# Substitutions in a minibinder against a TlpA family protein

The target was a TlpA disulfide reductase family protein from Ideonella.

Target sequence: MAALAAAALTSSARAAIVVGKLMPWGQRTTPALQAKALEDGRAVSLTEFSGQVVLLNFWATFCEPCEREMPALNRLLLKYGAQGLKVVGVNCGEMPQRVREFLDERVIFDGLPLLDRSQAQLKAWGIPALPASVLIDRQGRAQAWHVGELNWDAPEVQQVVKDLLAQR

Starting minibinder: MKLTKEERIEKIKELAMDIKEENPDKALYIAIFSLEQLLELTEMKSKEEMREYIKKKADGFYSDESIEIIIEVIEELKEKLNQ

Folding the sequences together gives this model.
Amino acid sequence: MAALAAAALTSSARAAIVVGKLMPWGQRTTPALQAKALEDGRAVSLTEFSGQVVLLNFWATFCEPCEREMPALNRLLLKYGAQGLKVVGVNCGEMPQRVREFLDERVIFDGLPLLDRSQAQLKAWGIPALPASVLIDRQGRAQAWHVGELNWDAPEVQQVVKDLLAQR
Amino acid sequence: MKLTKEERIEKIKELAMDIKEENPDKALYIAIFSLEQLLELTEMKSKEEMREYIKKKADGFYSDESIEIIIEVIEELKEKLNQ
Repeated sequence: MAALAAAALTSSARAAIVVGKLMPWGQRTTPALQAKALEDGRAVSLTEFSGQVVLLNFWATFCEPCEREMPALNRLLLKYGAQGLKVVGVNCGEMPQRVREFLDERVIFDGLPLLDRSQAQLKAWGIPALPASVLIDRQGRAQAWHVGELNWDAPEVQQVVKDLLAQR
Repeated sequence: MKLTKEERIEKIKELAMDIKEENPDKALYIAIFSLEQLLELTEMKSKEEMREYIKKKADGFYSDESIEIIIEVIEELKEKLNQ
């Protein structure tokens, strides 16, 4: 597997991913990210995060476990942002006003909120339910993912993020 | 043998993944729900109860046509979950 020789994760890192409930992305290619920023409507793609580790989180305002995990996602960003972690939240199918009101009133989220109003990103990334998160390495390759709520404060989960950040 | 809540949620995750692999367009109708919401919907006794739940949660975002398709997919999950 030539991608593993250039890829971010060793055998040990893959085993830790399984233990932490994060699963390997596997043999699938990394889809393109094509979504618009909530703030100003600009198009956002993965190439603008080259050299950084991206936590791509799929969510919706009426998804209670999505709301429950957002504080921990924000803590993760605050802890590792200076080391190159980006947290990108893809809202699935909702109108900008509803998303803005939710983020203003219900949670503290310092990451980048994007809109996927057509839900094309849910389809492209193969997301079967919310929340779902994909960890993307500094070379823009999806490495791990989880479907459902995850305890992002858990040390074993944070270790996966740290391992990706330690790669060049 | 009865499944625990956690086991039922894990089974729903597996079934939702199966639907995604078989018919990605159908899967989109349920992908915006959480696994917990999908479990809750599969435990409802009537389509009318499901319809009211979806309308209330989404606050009018879905067309009546879309809601009926969502219910159809939930009924499929319900059948598979209870096998």

All structures, and every gain, loss or lack of change in binding, were computed rather than measured.

## Helices 1–3 and the surface around target P128

The first mutant was M17Q/E36P. In helix 1, M17 had packed against target P128 and W145, while E36, in helix 3, had formed a salt bridge with target R68 but lain near the like-charged target E149. Predicted affinity rose sharply, and this mutant became the baseline. Q17 kept only the P128 contact, P36 rested on target P65, and binder A31 reached target L122. Proline may have suited the start of helix 3 and relieved charge repulsion, although neither substitution was tested alone.

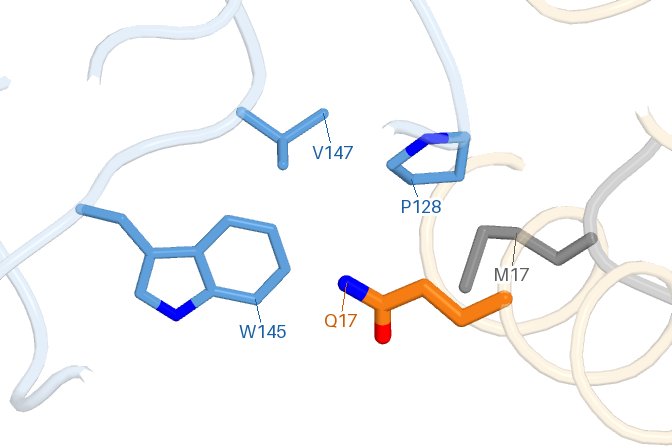
M17Q near target P128, W145 and V147, with the old side chain gray, the new one orange and target residues blue. The close-ups each come from a single predicted structure, whose polar contacts are dashed; the description keeps to bonds found in a majority of the models.

K20V replaced a helix 1 lysine that had lain against target G126. It was predicted to improve binding and was carried forward. V20 covered both G126 and P128, and binder A31 gained target I127, although some polar contacts elsewhere disappeared. A compact nonpolar side chain probably matched this glycine and proline surface better than a long, charged one.

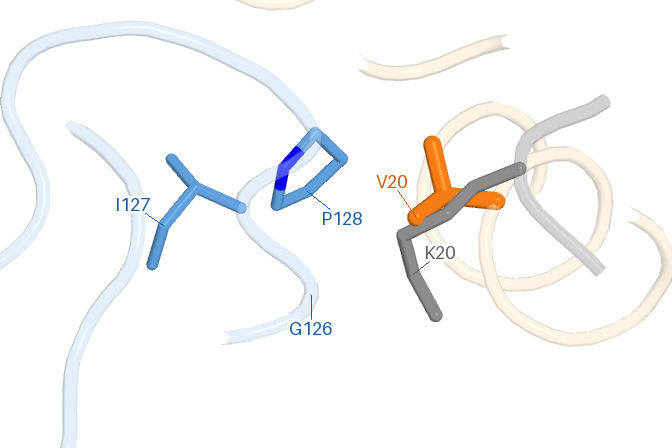
K20V beside target G126, I127 and P128.

A27I/F33V altered a helix 2 alanine touching target L122 and a loop phenylalanine whose backbone hydrogen-bonded to that of target L130. The mutant underperformed badly in silico, leaving the baseline unchanged. No reliable complex was obtained. Isoleucine may have crowded L122, or valine may have supported the loop less well.

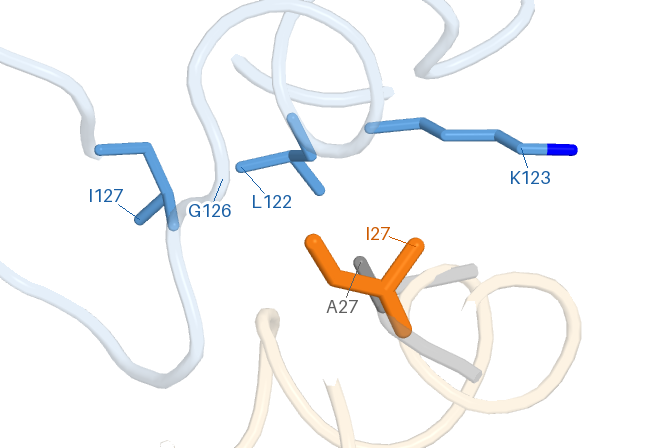
A27I with target L122, K123, G126 and I127.

I30L/F33Y changed the same loop residue together with I30, which had only grazed target P128 from helix 2. Predicted binding was greatly reduced, and the pair was dropped. L30 still grazed P128 and Y33 kept the backbone bond, so the contacts did not explain the loss.

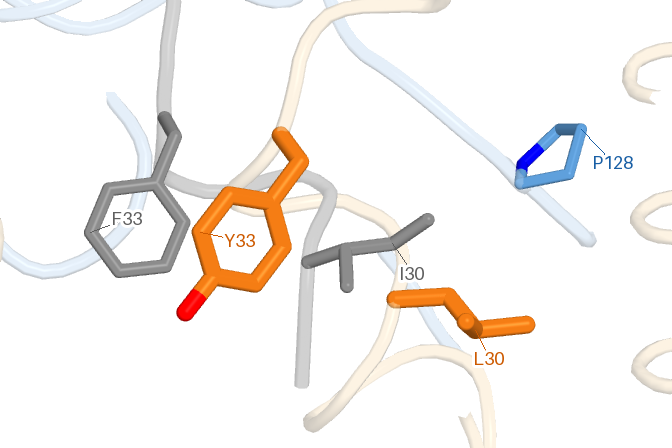
F33Y and I30L near target P128.

In V20I/I30L/A31I, the original residues had covered target G126 and P128 (V20), brushed P128 (I30), and nestled against target L122, I127 and P128 (A31). The backbone of A31, in helix 2, had also bonded to target L130. The mutant was predicted to bind far worse and was discarded. Its placement was uncertain. Extra bulk at 31 could have pushed the backbones apart, though I30L was also shared with the previous mutant.

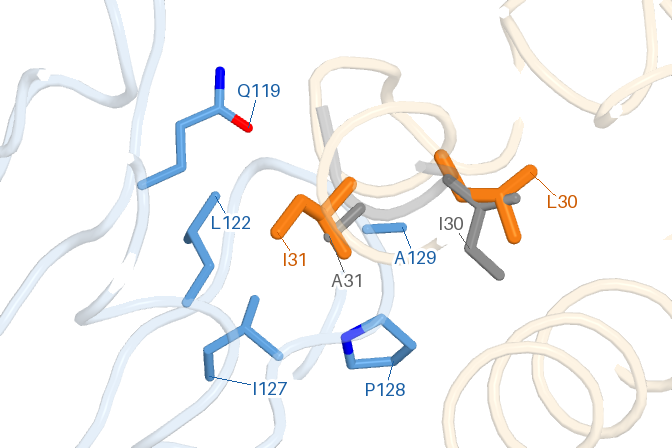
A31I and I30L with target Q119, L122, I127, P128 and A129.

E10P/D25A/A31R replaced A31 again, along with E10 in helix 1, which had no stable target contact, and D25 in helix 2, which had paired with target K123. Predicted affinity fell steeply, and the baseline stood. The complex could not be modelled with confidence. A proline within a helix, a lost salt bridge and a large cation at a snug nonpolar site were all plausible causes.

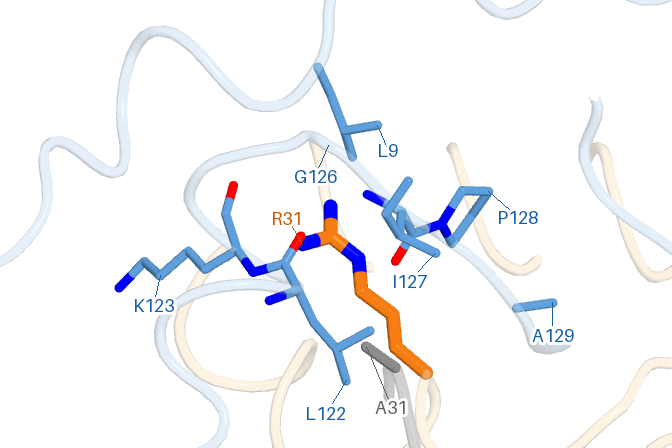
A31R among target L122, K123, G126, I127, P128 and A129.

## The loops and the surface around target F62

E10Q alone removed the charge from that non-contacting helix 1 position. Predicted binding was essentially unchanged, and the mutant was not adopted. Q10 only skimmed target V19, consistent with a peripheral role at this stage.

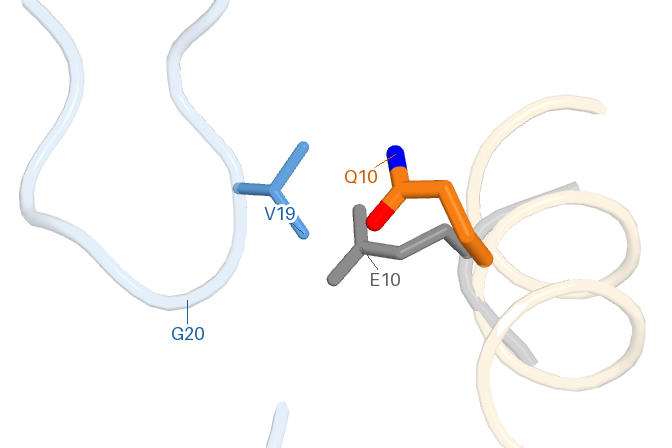
E10Q near target V19 and G20.

E10Q/I32P/K45P combined that substitution with two in loops. I32 had packed against target F62 and C92, whereas K45 had made no lasting target contact. The mutant outperformed the baseline in silico and replaced it. P32 lay against target F62 and L122, binder L28 regained L122, and Q10 and P45 made no steady contact. Since E10Q alone had been neutral, one or both prolines probably contributed, perhaps by stiffening their loops.

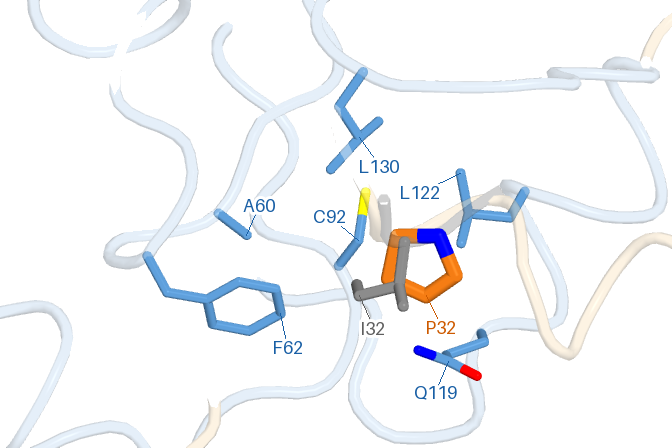
I32P with target A60, F62, C92, Q119, L122 and L130.

E14Y/P36L/F61Y changed a helix 1 glutamate without stable contacts, the proline on target P65, and a loop phenylalanine lying across target G93, E94 and Q119. These substitutions were predicted to impair binding severely and were not kept. No dependable binding mode emerged. Leucine may have loosened the start of helix 3, or the hydroxyl of Y61 may have fitted poorly.

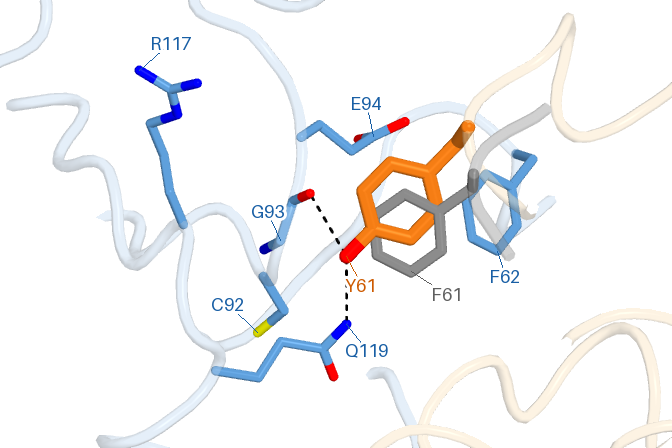
F61Y with target F62, G93, E94 and Q119.

Q10Y/Q17R/I30K replaced the non-contacting Q10 and two residues at target P128, which Q17 had packed against and I30 had barely reached. The mutant was predicted to bind much worse and was set aside. Its position on the target was unresolved. New positive charges beside the nonpolar P128 may have been unfavorable.

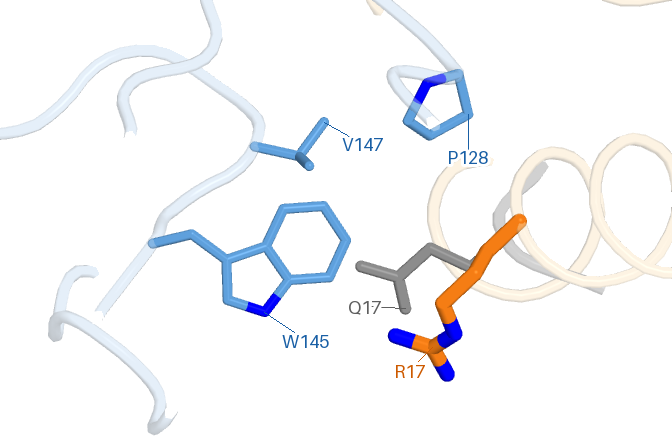
Q17R near target P128, W145 and V147.

F33Y/L35Q/F61I involved the loop residue bonded to target L130, a helix 3 leucine on target A129 and V147, and the phenylalanine on target G93, E94 and Q119. Predicted affinity dropped markedly, so the baseline was retained. The modelled arrangement was unreliable. Making position 35 polar or removing the flat ring at 61 could have weakened packing, and F33Y had already appeared in a poorly performing mutant.

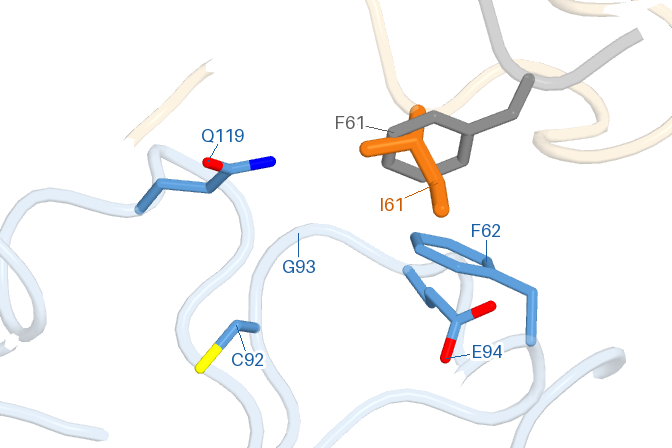
F61I with target F62, G93, E94 and Q119.

In R8K/Q37S/D59K, R8 of helix 1 had lacked target contacts, and Q37 of helix 3 had hydrogen-bonded to the backbone of target F62. The loop residue D59 had held target R98 through a salt bridge and a backbone hydrogen bond. Predicted binding was improved, and all three were carried forward. K8 and S37 made no steady contact, K59 kept only the backbone bond, and binder A58 settled against F62. The lost polar contacts were evidently dispensable here, but the source of the gain was unclear.

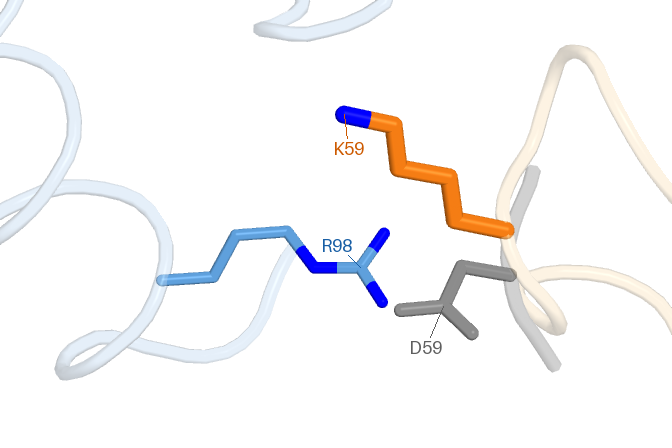
D59K beside target R98.

## Helices 1 and 2 and the edges of the site

L28Y enlarged a helix 2 residue that had packed on target L122 and K123. It underperformed the baseline in silico and was rejected. Y28 touched target Q119, A120 and K123 but left L122, while binder A16 lost target P128 and K59 lost its bond to target R98. The larger ring probably shifted the binder's seating.

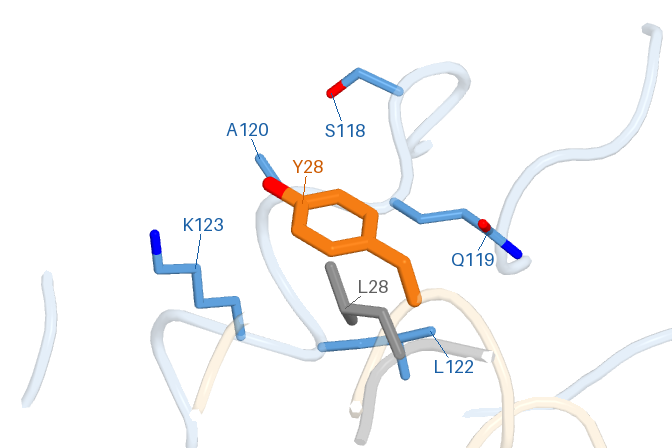
L28Y with target Q119, A120, L122 and K123.

K13A/I70V shortened K13 in helix 1, which had packed on target V147 and hydrogen-bonded to its backbone, and I70 in helix 5, which had no stable target contact. Predicted affinity rose, giving a new baseline. A13 only lightly touched target I17 and V19, but binder I9 now packed on V19, and Q10 hydrogen-bonded to the backbone of both target residues. Removing the lysine may have let helix 1 approach this loop, although an internal effect of V70 could not be excluded.

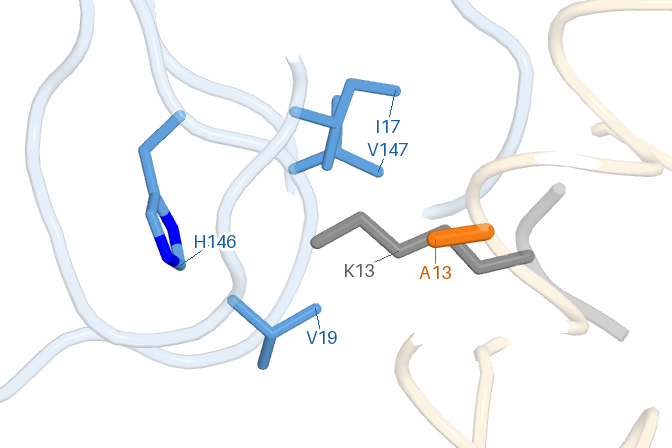
K13A with target I17, V19, H146 and V147.

E21A removed a helix 1 glutamate that had packed against target R14 and formed a salt bridge with it. Predicted binding stayed about the same, and E21 was retained. A21 still touched R14, but the salt bridge was lost, as were hydrogen bonds to R14 from binder E14 and Q17. These polar contacts apparently added little net benefit.

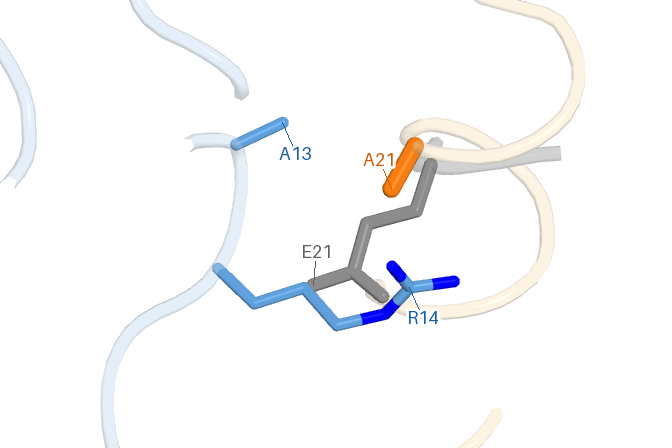
E21A beside target A13 and R14.

## The interface as a whole

The best design carried R8K/E10Q/K13A/M17Q/K20V/I32P/E36P/Q37S/K45P/D59K/I70V. It was predicted to bind far better than the starting minibinder, with a confidently modelled interface.

Final sequence: MKLTKEEKIQKIAELAQDIVEENPDKALYIAPFSLPSLLELTEMPSKEEMREYIKKKAKGFYSDESIEIVIEVIEELKEKLNQ

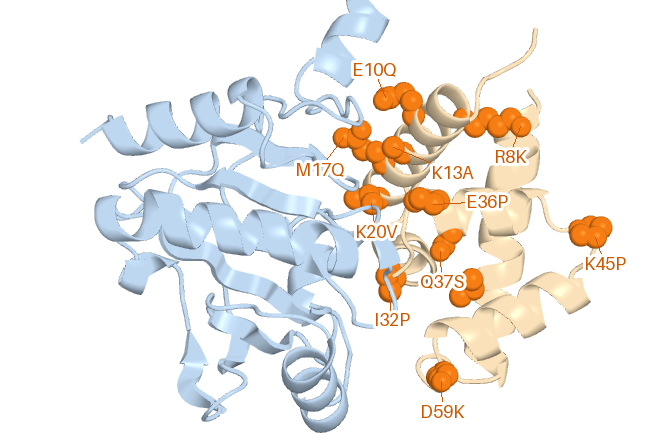
The final complex, with the target pale blue, the binder pale orange and side chains differing from the start shown as orange spheres.

The predictions favored compact nonpolar side chains against the target surface from L122 to L130: valine at binder position 20, leucine rather than tyrosine at 28, and alanine at 31, where the backbones of 31 and 33 met target L130. Designs predicted to bind better also had prolines at 32 and 36, against target F62 and P65, and alanine at 13 with Q10 reaching the target backbone at I17 and V19. The salt bridges from binder positions 21, 36 and 59 appeared expendable.

On weaker evidence, drawn only from combined substitutions, the predictions favored keeping binder I30 and F33, L35 on target A129 and V147, F61 on target G93 and E94, and D25 opposite target K123. They likewise argued against added bulk at binder positions 27 and 31, and against new positive charge beside target P128.